Student: The target is a DUF3717 domain-containing protein from Pseudomonadota, with this sequence: MNETVYSIEKIERAVNYWRGVEGPHDGVSLGETASRLANVYGNMIFTHEAVIAARDLDQALIGKIELAIKQQSLPLL

The starting binder is an antibody Fv: VH: EVQLVESGGGLVQPGGSLRLSCAASGYTFSIYIMHWVRQAPGKGLEWIGGIYPLNGKIIFSPKFKGRFTISADTSKNTAYLQMNSLRAEDTAVYYCARTQPYLPFAYWGQGTLVTVSS VL: DIQMTQSPSSLSASVGDRVTITCRASSSVNDRYLHWYQQKPGKAPKLLIYSASNLQSGVPSRFSGSRSGTDFTLTISSLQPEDFATYYCQQFERYSTFGQGTKVEIK

Co-folded model of the target and the binder:
């Protein structure tokens, strides 16, 4: 199978990773990457979808998800 | 700047139909859920449903089954609420709203009034 | 679906008072999906608090949100004349529902 999919759990972990990297943004808001990924997460919640195909995502965002996944091979902060 | 502008409200007789429009600007329309919310005069807020324009997926409040349809035209950055078989109880201000992360309605239009009366 | 019951339905208070509004969920709601709005007459609602306790940008710090069990609370620490409005909670676990609203009047 050649199609990359991301589980909603992976998307949530990617949101949390980028929240950490981008740091507190006035203490109440998300940075740019975390905000875009949180929107993807919210869309999956709204549509009741447990997975999303990479083809349905912005190409730049795919790179951000993959980076978060790679970095999570280290202890989670 | 995110802007939402509703239109298409007005006076309609019971049993009639009306299509409301929500014109959006200032963001990438296709990737944010667009919602419809109504408020009868002197009453609270009711969520009607929403659409994810990228794939056309619609989720309705269970209360609003059957008479209302939601759609979007990504080439026009516009969402629609089609209302059929209108009743006096459908008299309300109709808002469109867009979410931010975690699904709060961070952006609202100013609303369009629908009056269903003989 | 999850019903949100707001209390009180209305209240009167003086400028400077601490005001507390409660929404009770009929079943469990994750804090992430509980939000508070302010609505002034003739205007669209305005987001105040998202995810139970996070202050929306541009909202005065006298507004805060918290949770105890199934009860979610909006607090205005020192009521100002511009806070005269109706307040709504909203949950969005699967389908969205709003509380009935709380009208706050200045004495």
């Amino acid at each position: 199978m050649n199609e990359t999919v991301y589980s909603i759990e992976k998307i949530e972990r990617a949101v949390n990773y980028w929240r950490g990297v981008e740091g507190p943004h006035d203490g109440v808001s998300l940075g740019e990457t975390a905000s875009r990924l949180a929107n993807v997460y919210g869309n999956m919640i709204f549509t009741h979808e447990a997975v999303i195909a990479a083809r349905d995502l912005d190409q730049a965002l795919i790179g951000k998800i993959e980076l978060a996944i790679k970095q999570q091979s280290l202890p989670l902060l | 700047e995110v802007q939402l502008v509703e239109s298409g409200g007005g006076l309609v007789q019971p049993g009639g139909s009306l299509r409301l429009s929500c014109a959006a600007s200032g963001y990438t329309f296709s990737i944010y859920i667009m919602h419809w919310v109504r408020q009868a005069p002197g009453k609270g807020l009711e969520w009607i449903g929403g659409i994810y324009p990228l794939n056309g997926k619609i989720i309705f409040s269970p209360k609003f089954k059957g008479r209302f349809t939601i759609s979007a035209d990504t080439s026009k950055n516009t969402a629609y609420l089609q209302m059929n078989s209108l009743r006096a109880e459908d008299t309300a201000v109709y808002y469109c709203a867009r979410t931010q992360p975690y699904l709060p309605f961070a952006y609202w239009g100013q609303g369009t009034l629908v009056t269903v009366s003989s | 679906d999850i019903q949100m019951t707001q209390s009180p339905s209305s209240l009167s208070a003086s400028v400077g008072d601490r005001v507390t509004i409660t929404c009770r969920a009929s079943s469990s709601v994750n804090d992430r999906y509980l939000h508070w709005y302010q609505q002034k007459p003739g205007k669209a609602p305005k987001l105040l608090i998202y995810s139970a306790s996070n202050l929306q940008s541009g909202v005065p710090s006298r507004f805060s949100g918290s949770r105890s069990g199934t009860d979610f609370t909006l607090t205005i620490s020192s009521l100002q004349p511009e806070d005269f409005a109706t307040y709504y909670c909203q949950q969005f676990e699967r389908y969205s529902t709003f509380g009935q609203g709380t009208k706050v009047e200045i004495k």

Where does it sit?

Tutor: On a largely helical surface around N39, Y41, N43 and F46, with neighboring loops. Target residues carry no prefix, while H: and L: mark the antibody's heavy and light chains, each numbered sequentially. All structures and outcomes here are computed predictions, untested by experiment.

Student: Call the best design so far the parent sequence. Is Y to M at position H:52 a downgrade from it?

Tutor: Yes, a predicted downgrade, so the tyrosine stays. H:Y52 hydrogen-bonds to N43 and rests against N43 and T47. The variant cannot be placed reliably, perhaps because methionine lacks both the ring and the hydroxyl.

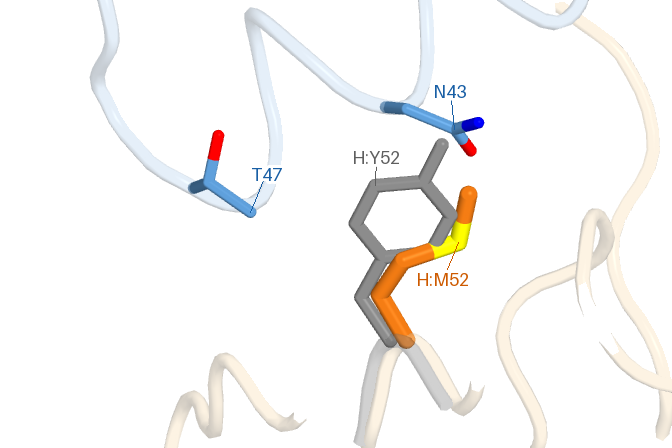
Y to M at position H:52, overlaid on the parent's pose near N43 and T47, with the old side chain gray, the new orange and target residues blue. Each close-up shows one of several predicted models, with close polar atoms joined by dashes; the text goes by what most predictions agree on, which may be fewer bonds.

Student: Does the design with S to A at position L:96 retain less affinity?

Tutor: No, predicted affinity is about the same. Neither residue makes lasting contact with the target, and the change is not kept.

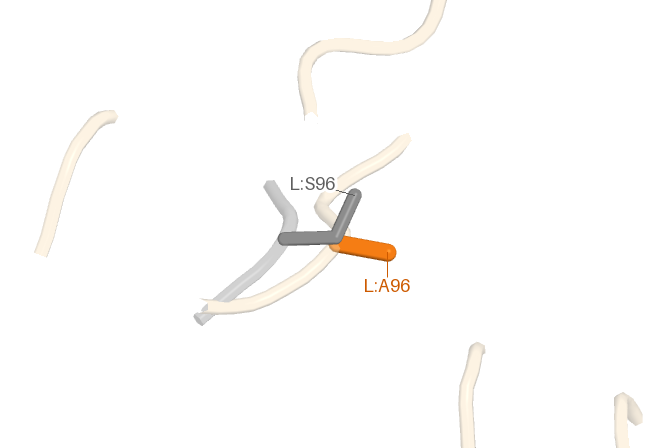
S to A at position L:96, with no target residue close enough to draw.

Student: Does combining S to N at H:30, I to V at H:33 and N to G at L:54 hurt binding?

Tutor: No, modelled binding is essentially unchanged, and the parent sequence stands. H:30 stays off the target, H:V33 meets N43 and F46 as isoleucine does, and L:54 grazes V28 either way.

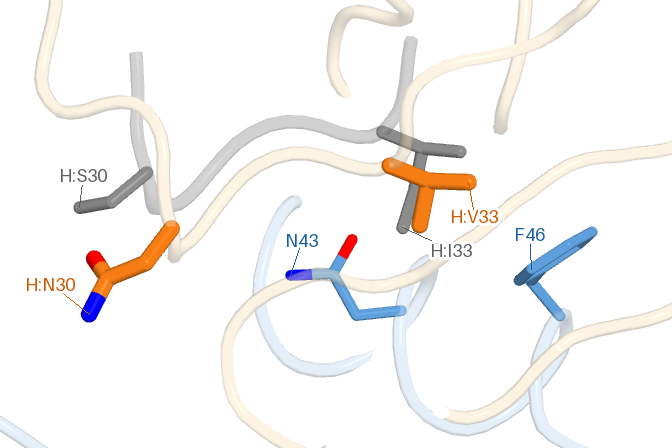
I to V at H:33 and S to N at H:30, with N43 and F46.

Student: Tell me whether I to V at H:33 with Y to F at L:33 leaves binding better or worse.

Tutor: Better, by prediction, and both changes carry forward. H:V33 keeps F46 but lets go of N43. Where L:Y33 only brushes Y41 and I45, L:F33 packs against them, and H:Y102 also gains Y41. Shedding the hydroxyl may suit this hydrophobic patch, though neither change is tested alone.

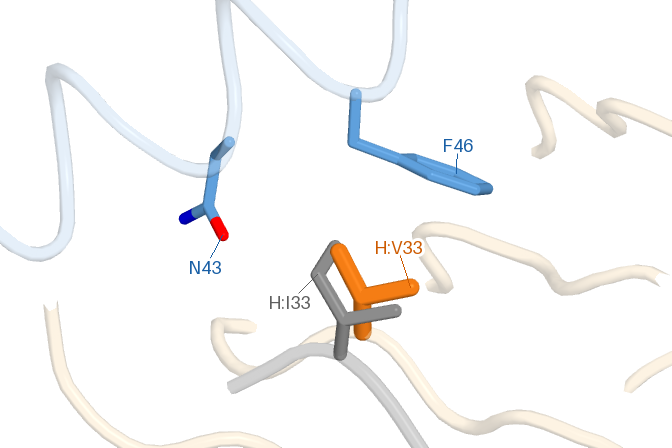
I to V at position H:33, with N43 and F46.

Student: Should I consider I to L at H:31, I to Y at H:51 and L to F at H:103 a downgrade?

Tutor: Yes, a large predicted downgrade, and all are dropped. In the parent sequence, H:I31 makes backbone hydrogen bonds to N39 and N43, H:I51 skims F46, and H:L103 lies against G42 and I45. The variant has no dependable placement. The added rings may cause crowding, but no single change can be blamed.

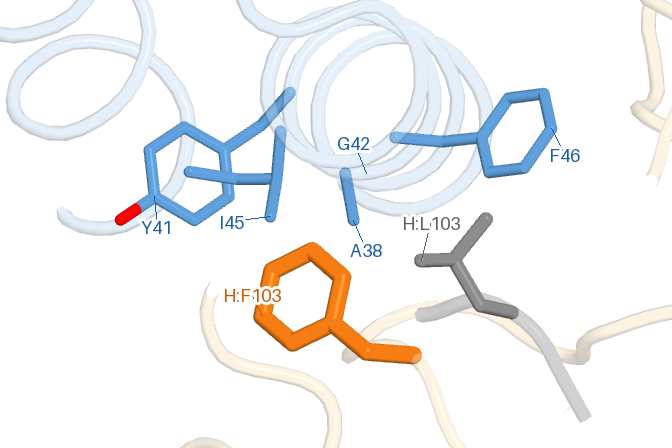
L to F at position H:103, with Y41, G42, I45 and F46.

Student: With Y to W at H:102 and L to Q at H:103, is less affinity retained?

Tutor: No, expected affinity is similar, and neither is adopted. H:W102 keeps A38 and Y41 and adds V15. H:Q103 loses I45 but stays against G42, hydrogen-bonding to its backbone. The gains and the loss may cancel.

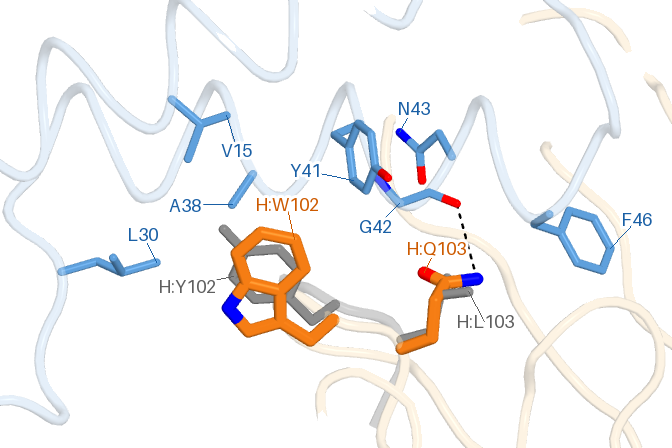
Y to W at H:102 and L to Q at H:103, with V15, A38, Y41 and G42.

Student: Does P to N at position H:101 hurt binding?

Tutor: No, it is predicted to help, and it joins the parent sequence. Both residues sit against A38, but asparagine also hydrogen-bonds to S35. Proline's side chain cannot do that, which plausibly explains the gain.

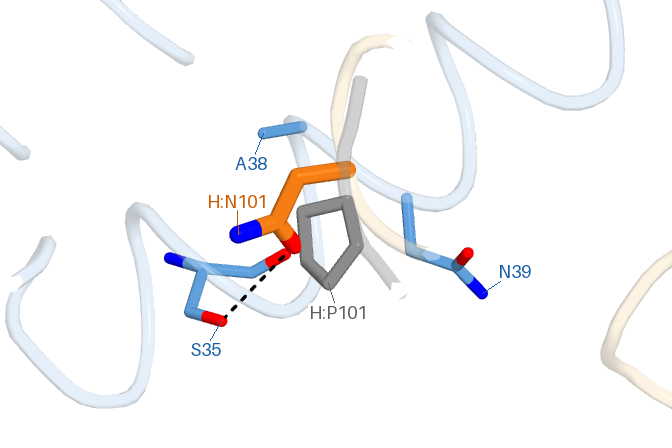
P to N at position H:101, with S35, A38 and N39.

Student: Is binding better or worse with I to E at H:31, Y to R at H:32 and R to S at L:32?

Tutor: Worse in the prediction, so they are discarded. H:R32 hydrogen-bonds to N39 where tyrosine packs, but H:E31 loses the backbone bonds to N39 and N43. L:S32 gives up arginine's salt bridge with E12 and hydrogen bond to Y41. Those losses probably outweigh the new bond.

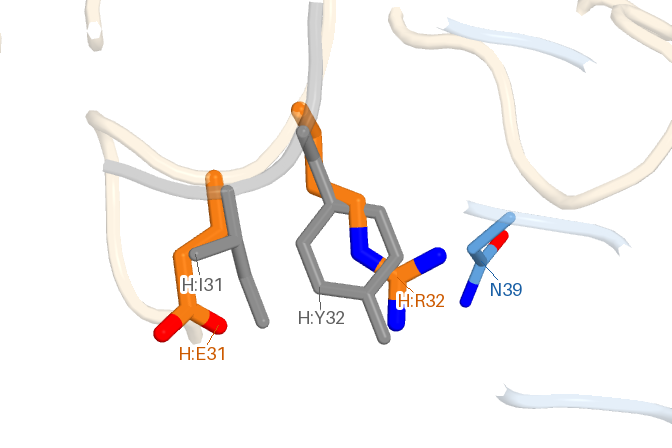
I to E at H:31 and Y to R at H:32, with N39.

Student: Does K to I at position H:57 count as a downgrade?

Tutor: Yes, a steep predicted one, so lysine remains. H:K57 leans on T47, while the variant finds no convincing pose. A branched hydrophobic residue may suit this polar edge near E49 poorly, though the T47 contact alone doesn't explain so large a fall.

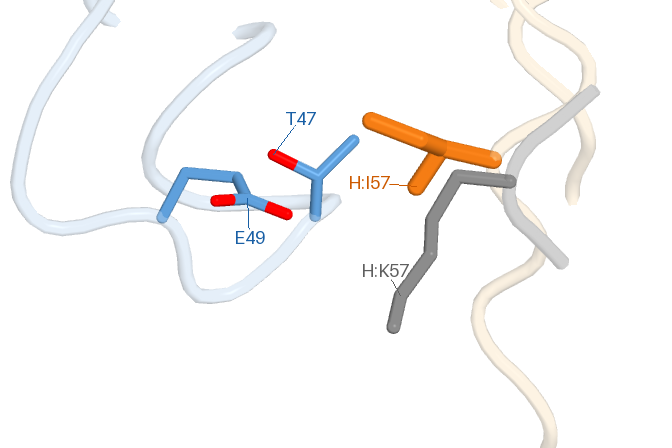
K to I at position H:57, overlaid on the parent's pose near T47 and E49.

Student: Does R to S at position L:94 leave less affinity?

Tutor: No, computed affinity holds about level, and arginine stays. L:R94 packs against H48 and makes a backbone hydrogen bond to it, whereas serine hardly reaches it. That contact seems dispensable here.

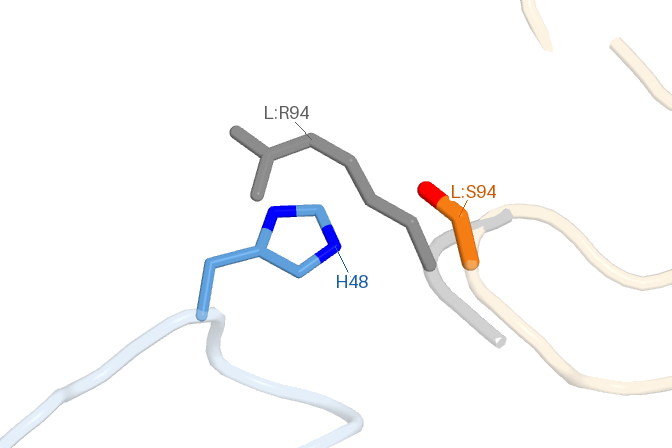
R to S at position L:94, with H48.

Student: Does N to G at position L:54, by itself, hurt binding?

Tutor: No, it greatly helps predicted binding and is kept. Asparagine has no stable contact here, glycine just grazes V28, and H:N101 gains a backbone hydrogen bond to N39. Glycine's flexibility may let the antibody settle differently, but these contacts scarcely explain the size of the gain. The earlier combination containing it is neutral, so context seems to matter.

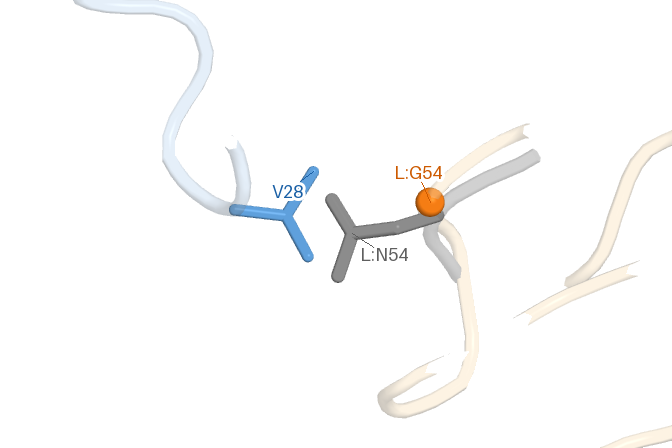
N to G at position L:54, with V28.

Student: With K to Y at H:57, I to T at H:59 and S to V at L:53, does the antibody hold the target better or worse than the parent sequence does?

Tutor: Worse, as modelled, and none is kept. H:Y57 extends from T47 to F46 and H48, and L:V53 closes on V28, but H:T59 loses T47 and H48, keeping only F46. L:Y50 shifts from V28 to target L30, H:N101 loses its N39 bond, and H:L103 leaves I45. The new packing apparently fails to repay those losses.

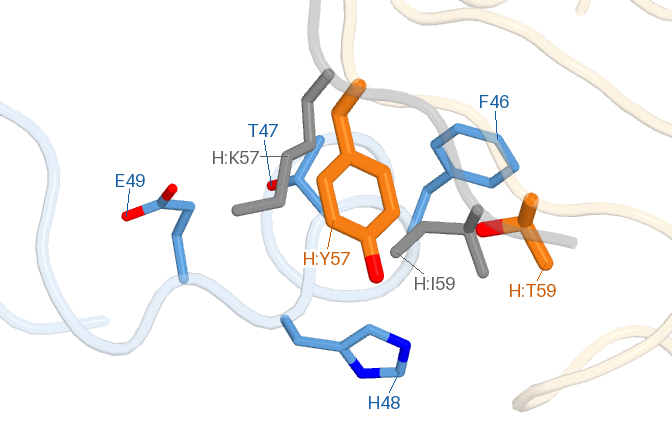
K to Y at H:57 and I to T at H:59, with F46, T47, H48 and E49.

Student: Is I to T at position H:31 a downgrade?

Tutor: No, the prediction is essentially a lateral move, and the parent sequence stands. Both residues bond to N39 and N43 through their backbone, which probably explains the tolerance.

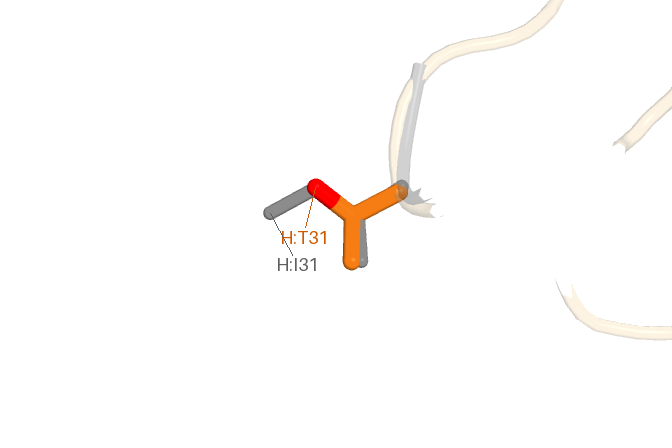
I to T at position H:31, with no target residue drawn.

Student: Does the design with P to A at position H:104 hold less affinity?

Tutor: No, about the same is predicted, so it is set aside. Neither residue steadily touches the target. Elsewhere, L:R32 packs against Y41, and L:Y50 gains packing and a hydrogen bond with target L30. Perhaps offsetting this, H:Y52 loses its N43 bond, H:I59 leaves H48 and H:N101 leaves A38.

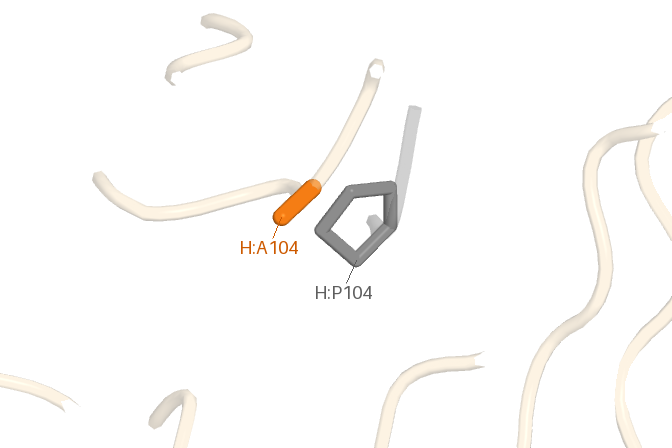
P to A at position H:104, with no target residue drawn.

Student: Do L to A at H:54, L to W at H:103 and R to K at L:94 together hurt binding?

Tutor: Yes, they hurt predicted binding badly, and all are dropped. H:A54 loses leucine's faint touch on D56, and L:K94 loses arginine's packing and hydrogen bonds with H48. H:W103 keeps G42, I45 and F46, adding a bond to the G42 backbone. Elsewhere, H:N101 loses its N39 bond, L:F33 leaves Y41 and L:Y95 leaves H48. The bulky tryptophan may displace its neighbors, but its effect is not isolated.

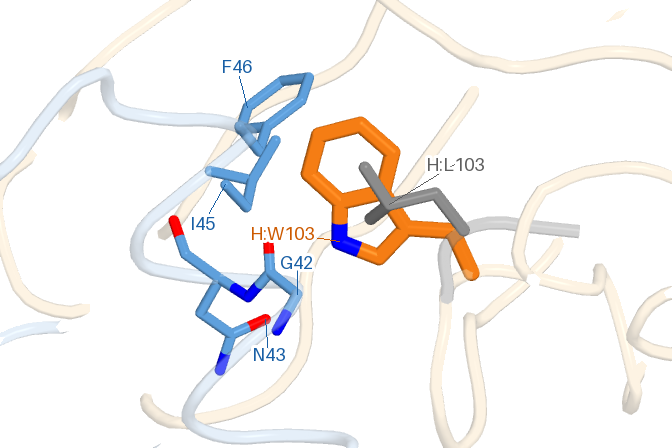
L to W at position H:103, with G42, N43, I45 and F46.

Student: Tell me whether I to T at H:31, T to S at H:99 and P to A at H:104 leave the antibody binding the target better or worse.

Tutor: Better, as predicted, and all carry forward. H:T31 keeps the backbone bonds, H:S99 newly brushes N39, and H:A104 stays off the target. L:Y50, H:Y52, H:I59 and H:N101 shift as they do with the H:104 change by itself, so contacts explain little. The H:31 and H:104 changes are each neutral alone, suggesting that either serine or the combination matters.

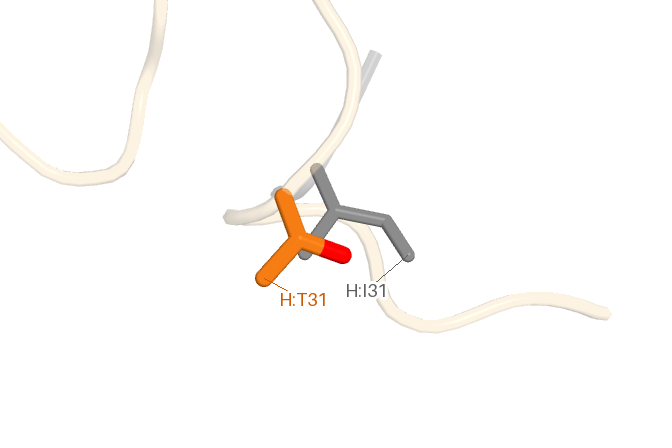
I to T at position H:31 in the combined design, with no target residue drawn.

Student: Which design is best overall?

Tutor: That one, predicted to bind far better than the start, with a confidently modelled interface. It carries H:T31, H:V33, H:S99, H:N101, H:A104, L:F33 and L:G54: VH: EVQLVESGGGLVQPGGSLRLSCAASGYTFSTYVMHWVRQAPGKGLEWIGGIYPLNGKIIFSPKFKGRFTISADTSKNTAYLQMNSLRAEDTAVYYCARSQNYLAFAYWGQGTLVTVSS VL: DIQMTQSPSSLSASVGDRVTITCRASSSVNDRFLHWYQQKPGKAPKLLIYSASGLQSGVPSRFSGSRSGTDFTLTISSLQPEDFATYYCQQFERYSTFGQGTKVEIK

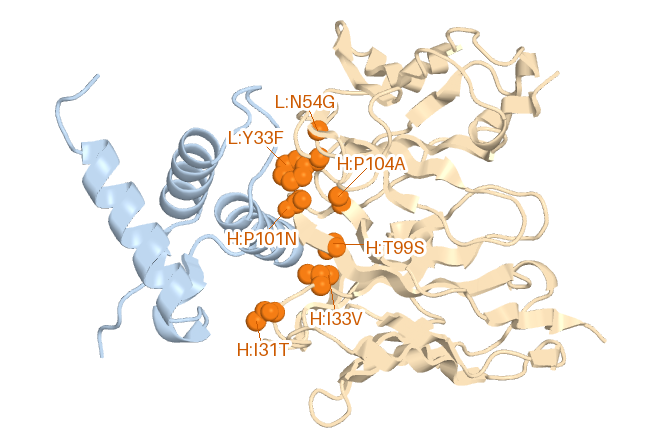
The whole final complex, target pale blue and binder pale orange, with side chains that differ from the start as orange spheres.

Student: What does this target want from a binder?

Tutor: The predictions favor aromatic and aliphatic side chains around F46, supplied by H:V33, H:H35, H:Y52, H:I59, H:L103 and L:F92. Beside them, H:Y102 and L:F33 cover Y41, while L:F33 and H:L103 cover I45.

They also favor polar partners around that patch: the H:31 backbone for N39 and N43, an amide at H:101 for S35, and arginine at L:32 for E12 and Y41. Glycine is preferred at L:54 in this background.

They disfavor methionine at H:52 and isoleucine at H:57. Removing the L:32 salt bridge or putting a large ring at H:103 also looks risky, though that evidence comes only from combined changes.